Client: The target is a DUF6894 family protein from Sphingomonas, possibly just one domain of it: MPRYFFLVHDGSPDRDEEGTELDDLAAAKCHAVKYAGDLICDGTTDFWGKVDWRMSASDEKGLTLFDLHIMGTEAPATLR

The starting design is a minibinder of 82 residues: SREAVRRFLAEAARALRPFYSEEELALQAQRYRHHFRRFARQYGIELSDWEIMELALRTIFSKNPEALREALRVLREVRRRN

Here is the predicted structure of the unmutated complex.
Amino acid sequence: MPRYFFLVHDGSPDRDEEGTELDDLAAAKCHAVKYAGDLICDGTTDFWGKVDWRMSASDEKGLTLFDLHIMGTEAPATLR
Amino acid sequence: SREAVRRFLAEAARALRPFYSEEELALQAQRYRHHFRRFARQYGIELSDWEIMELALRTIFSKNPEALREALRVLREVRRRN
Repeated sequence: MPRYFFLVHDGSPDRDEEGTELDDLAAAKCHAVKYAGDLICDGTTDFWGKVDWRMSASDEKGLTLFDLHIMGTEAPATLR
Repeated sequence: SREAVRRFLAEAARALRPFYSEEELALQAQRYRHHFRRFARQYGIELSDWEIMELALRTIFSKNPEALREALRVLREVRRRN
């Protein structure tokens, strides 16, 4: 089963050195979206407004397979 | 070691079946380990990979003492072998 590594680009030097065994690339993309959603919902970054949120996924050889970019923009007049 | 932590996820998921898949456990472990690593760095606290995983498991299973006990048992067994 392929192993995928996910790096959150938040200024931390931390790496995903363990990786996660997932069935294929489609599963890796789904995992990345879930992981990103959890971190964003947890509020660990100032996602809304200032942060270009980015995650990279790579294989065991260190080859980058995809980048996930997420951006949320608030409309100030509509905020409660 | 990091390879031992990978082994832990597979063994823990098997021990907790059918309630927790390896993918679900890996996702939650990855989520909370990320937070604890950032916390430790922010406050200058040194934590081993084993300590980080234990903290993550205590968060994941905070409302499920049986699952927590079983996950910690597997973690300690994998740790002892390494």

What does the site look like?

Consultant: A helical stretch of the target presents His31, Lys34, Tyr35, Asp38, Leu39 and Asp42, beside Phe6 and Val8 on a strand. The neighbouring loops are acidic, with Asp10, Asp14, Asp16, Glu17 and Glu18. The binder meets this surface mainly with its second helix. Every structure and effect on binding discussed here is a model's prediction, plausible but unmeasured. Each candidate is compared with the template, meaning the best design so far.

Client: What does H34Y do, in the binder's second helix?

Consultant: It outperforms the starting design in silico and becomes the template. Like the histidine, Tyr34 lies against the target's Val8 and Leu39 and hydrogen-bonds to Asp10. With the partners unchanged, the inference is that a larger ring covers the hydrophobic patch better while its hydroxyl still serves the aspartate.

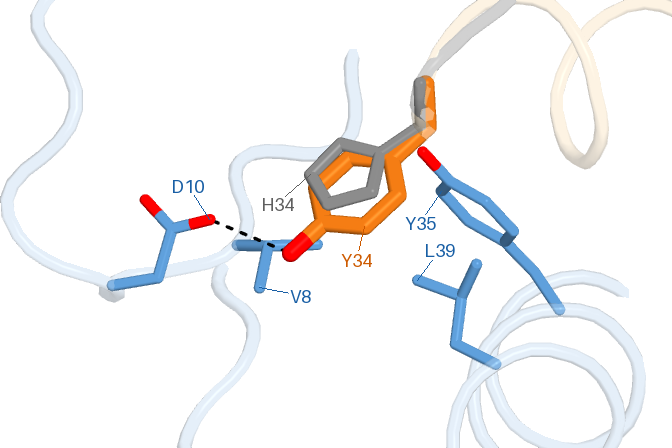
H34Y beside the target's Val8, Asp10, Tyr35 and Leu39, with the old side chain in gray, the new one in orange and target residues in blue. These views use one predicted model apiece and draw its polar contacts as dashes; the text counts only contacts that most of the models share.

Client: And H35R, next door?

Consultant: The modelled interaction gets weaker, so His35 stays. The histidine rests on the target's Leu39, Asp42 and Thr44 and hydrogen-bonds to Asp42. Arginine makes a salt bridge with Asp42 and still touches Thr44, but leaves Leu39. A compact ring seems to fit here better than a long charged chain.

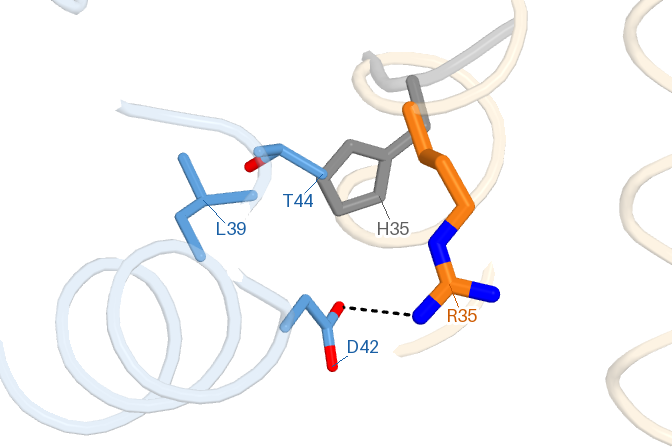
H35R with the target's Leu39, Asp42 and Thr44.

Client: How does Q30L fare?

Consultant: This candidate underperforms the template in silico. The binder's Gln30 hydrogen-bonds to the target's Asp16 and His31 while lying against Tyr35. Leucine touches Asp16 and Tyr35 but can form neither bond, which probably leaves those polar groups less well satisfied.

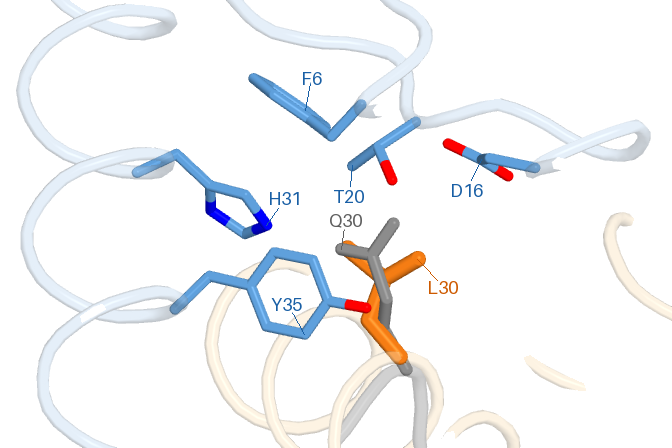
Q30L among the target's Phe6, Asp16, Thr20, His31 and Tyr35.

Client: What about L27S?

Consultant: It underperforms by a wide margin in silico. The binder's Leu27 nestles against His31, Lys34 and Tyr35 on the target helix, and with serine the model finds no reliable binding arrangement. Those target side chains offer ring faces and a hydrocarbon stem, so losing a nonpolar partner is the likely cost.

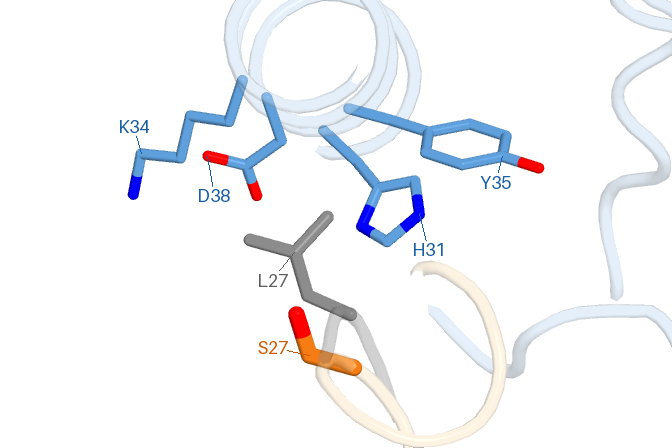
L27S facing the target's His31, Lys34, Tyr35 and Asp38.

Client: What happens with R31Y?

Consultant: The modelled interaction gets much weaker. The binder's Arg31 runs along the target's Asp38 and forms a salt bridge with Asp42. Tyrosine touches both, adds Leu39 and hydrogen-bonds to Asp42, while the binder's His35 loses its packing against that aspartate. Extra contact apparently cannot replace a positive charge beside these acids.

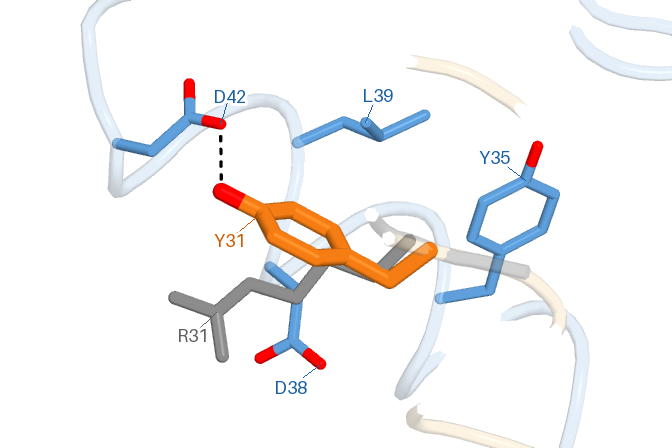
R31Y with the target's Tyr35, Asp38, Leu39 and Asp42.

Client: And R38K, which keeps the charge?

Consultant: It outperforms the template in silico and is carried forward. The binder's Arg38 has a salt bridge with the target's Asp10, whereas lysine only grazes that residue in this model. Elsewhere, the binder's Arg2 comes against the target's Glu17. These contacts do not readily explain the gain.

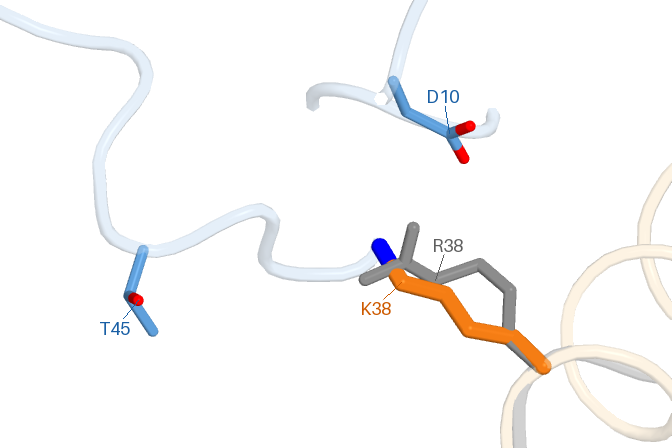
R38K near the target's Asp10 and Thr45.

Client: What does R33Y do?

Consultant: In silico it underperforms badly. The binder's Arg33 forms a salt bridge with the target's Glu18, and the tyrosine candidate has no dependable placement on the target. That suggests the charge pair helps fix the helix against the acidic loop.

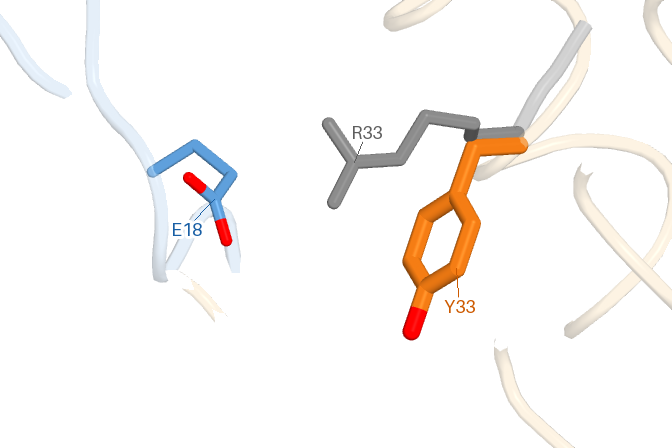
R33Y beside the target's Glu18.

Client: How about R41A, further along the helix?

Consultant: The modelled interaction weakens, and the template keeps Arg41. That arginine leans on the target's Pro13 and pairs with Asp14, while alanine scarcely reaches Pro13. The binder's Lys38 now forms a salt bridge with Asp10, but this seems not to make up for the lost reach and charge.

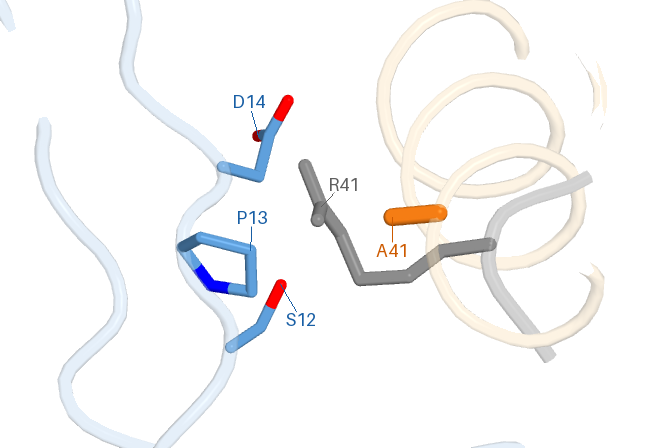
R41A by the target's Ser12, Pro13 and Asp14.

Client: Back at position 30, what about Q30D?

Consultant: It underperforms heavily in silico. Glutamine's hydrogen bonds to the target's Asp16 and His31, and its contact with Tyr35, give way to a complex the model cannot place with confidence. Aspartate is shorter, lacks the amide donor and would bring negative charge near Asp16, which may be why it costs more than leucine.

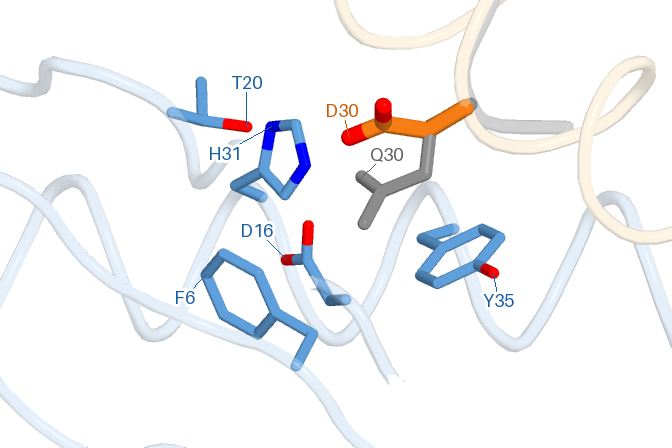
Q30D laid onto the earlier design's pose, with the target's Phe6, Asp16, Thr20, His31 and Tyr35.

Client: And R33T?

Consultant: Here the modelled interaction gets far weaker. The salt bridge to the target's Glu18 disappears, and threonine holds no consistent contact. The binder gains a hydrogen bond from His35 to Thr44 and a salt bridge from Lys38 to Asp10, without recovering the loss. Since both a large and a small neutral residue fare poorly, charge with reach looks like the requirement.

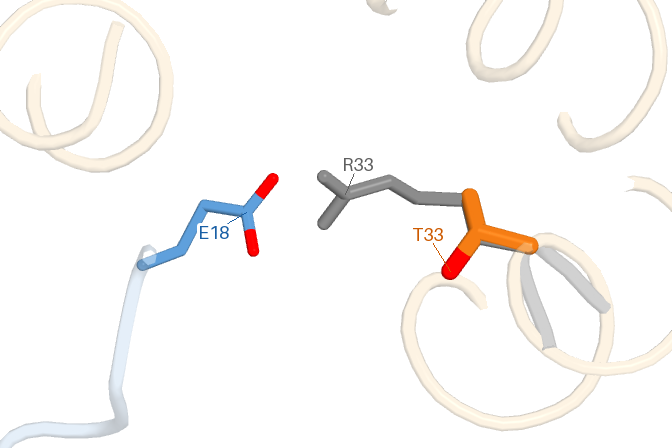
R33T and the target's Glu18.

Client: What comes of A26R?

Consultant: The modelled interaction gets stronger, and this candidate is the new template. Both alanine and arginine only brush the target's Thr20. Elsewhere, the binder's Lys38 pairs with Asp10, and its Glu23 leaves the target's Leu22. Added positive charge near an acidic surface may help, but no direct contact of Arg26 accounts for the result.

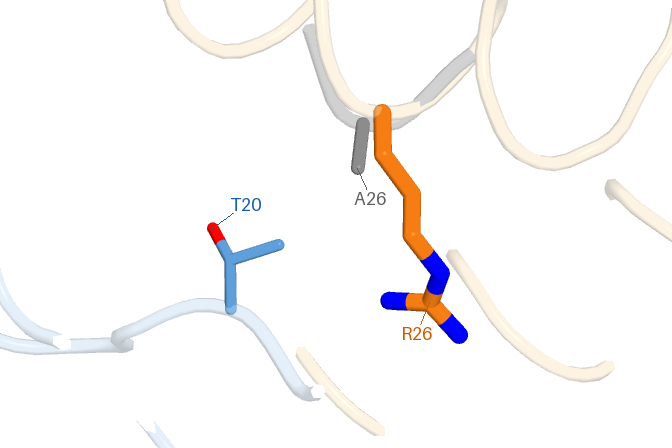
A26R next to the target's Thr20.

Client: How does Q30A compare?

Consultant: It underperforms in silico, so Gln30 remains. Alanine still touches the target's Tyr35 but gives up the hydrogen bonds to Asp16 and His31. Taken with leucine and aspartate, this points to a need for a neutral polar group at glutamine's reach.

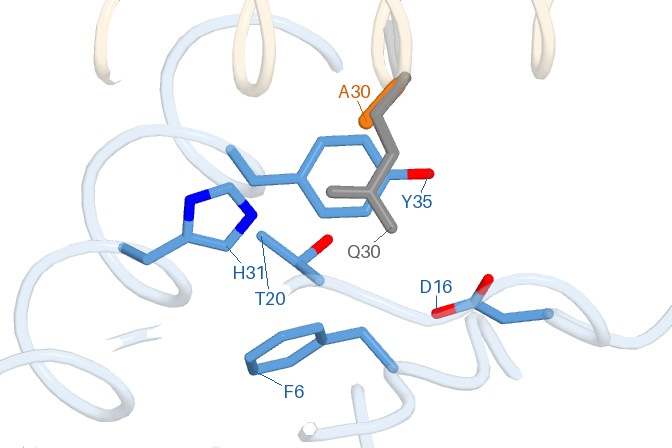
Q30A with the target's Phe6, Asp16, Thr20, His31 and Tyr35.

Client: What about Y34R?

Consultant: The modelled interaction is much weaker. The binder's Tyr34 covers the target's Val8 and Leu39 and bonds to Asp10, whereas arginine yields no trustworthy arrangement of the complex. It could in principle pair with Asp10, but a flexible charged chain is probably a poor substitute for a ring on that hydrophobic patch.

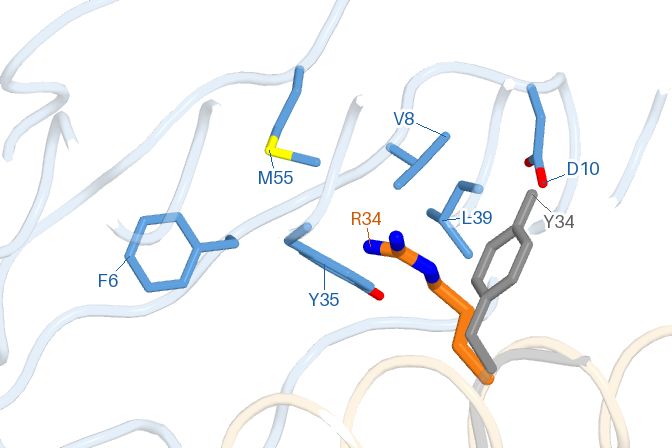
Y34R laid onto the earlier design's pose, with the target's Phe6, Val8, Asp10, Tyr35, Leu39 and Met55.

Client: And Q28I?

Consultant: This mutation outperforms the template in silico and is kept. The binder's Gln28 hydrogen-bonds to the target's Asp38, while isoleucine has no lasting contact. Along the same helix, Gln30 gains a hydrogen bond to the target's Thr20, Arg33 a salt bridge with Asp16, and His35 a contact with Thr44. In the binder's first helix, Arg2 and Val5 lose their packing against the acidic loop. The benefit may be indirect, through a small shift in how the second helix sits.

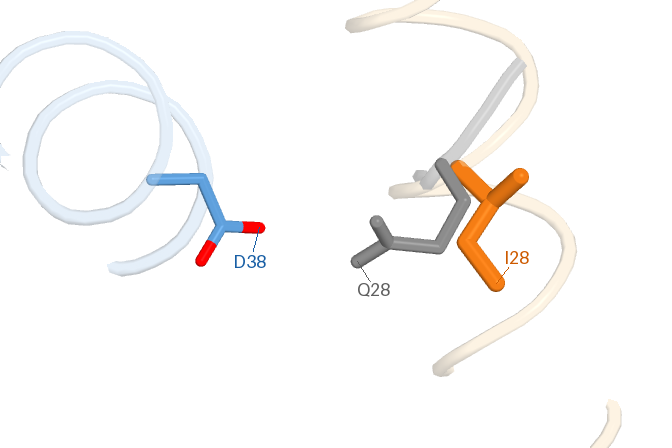
Q28I near the target's Asp38.

Client: What does L27Q do?

Consultant: In silico it underperforms by a long way. Leucine's fit against the target's His31, Lys34 and Tyr35 is replaced by an uncertain placement of the binder. Glutamine is much closer to leucine in size than serine is, so the two results suggest that hydrophobic character matters, and bulk alone is not enough.

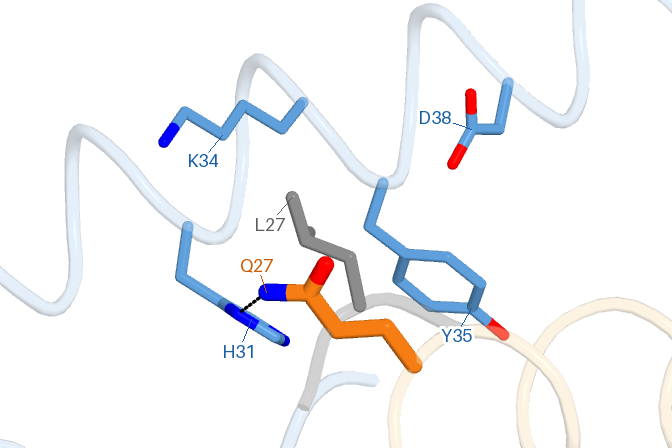
L27Q against the target's His31, Lys34, Tyr35 and Asp38.

Client: And Y34H, restoring the original residue?

Consultant: The modelled interaction weakens sharply, and Tyr34 stays. Histidine still touches the target's Val8 and Leu39, but this time makes no hydrogen bond to Asp10. The binder also loses the links from Gln30 to Thr20, Arg33 to Asp16, and Arg37 to the backbone of Arg15. Tyrosine leads histidine in both backgrounds, perhaps because its longer reach helps seat the whole helix.

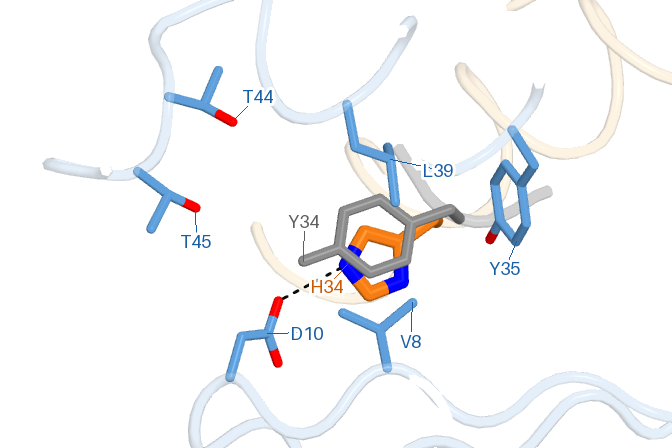
Y34H with the target's Val8, Asp10, Tyr35, Leu39, Thr44 and Thr45.

Client: Which design comes out best overall?

Consultant: The one carrying A26R/Q28I/H34Y/R38K. It far outperforms the starting design in silico, and its predicted interface is confident. Its sequence is: SREAVRRFLAEAARALRPFYSEEELRLIAQRYRYHFRKFARQYGIELSDWEIMELALRTIFSKNPEALREALRVLREVRRRN

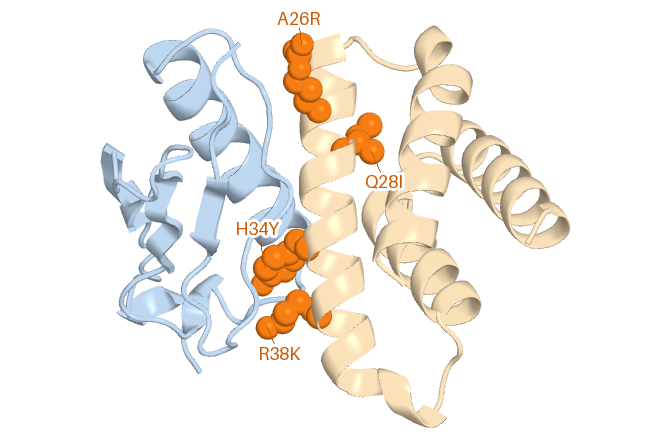
The whole final complex, with the target in pale blue, the binder in pale orange and the side chains that differ from the start as orange spheres.

Client: So what does this target want from a binder?

Consultant: The predictions favor a helix that combines nonpolar packing with well-placed positive charges. They favor a hydrophobic residue like Leu27 against the target's His31, Lys34 and Tyr35, and Tyr34 covering Val8 and Leu39 while bonding to Asp10. Between them, the binder's Gln30 offers a neutral amide to Asp16, Thr20 and His31, and its compact His35 fits against Leu39, Asp42 and Thr44.

Around that core, they favor the binder's Arg31 for the target's Asp42, Arg33 for Asp16 and Glu18, and Arg41 for Asp14. The binder's Arg37 also pairs with Glu18, though no candidate tests it. Its Lys38, Arg26 and Ile28 are preferred too, for less clear reasons.

They disfavor polar replacements for the binder's Leu27, an acid or a nonpolar residue at position 30, and neutral residues at 31, 33 or 41. Positive charge also needs the right place: despite the nearby acids, arginine at binder position 34 or 35 is predicted to bind less well than the ring it replaces.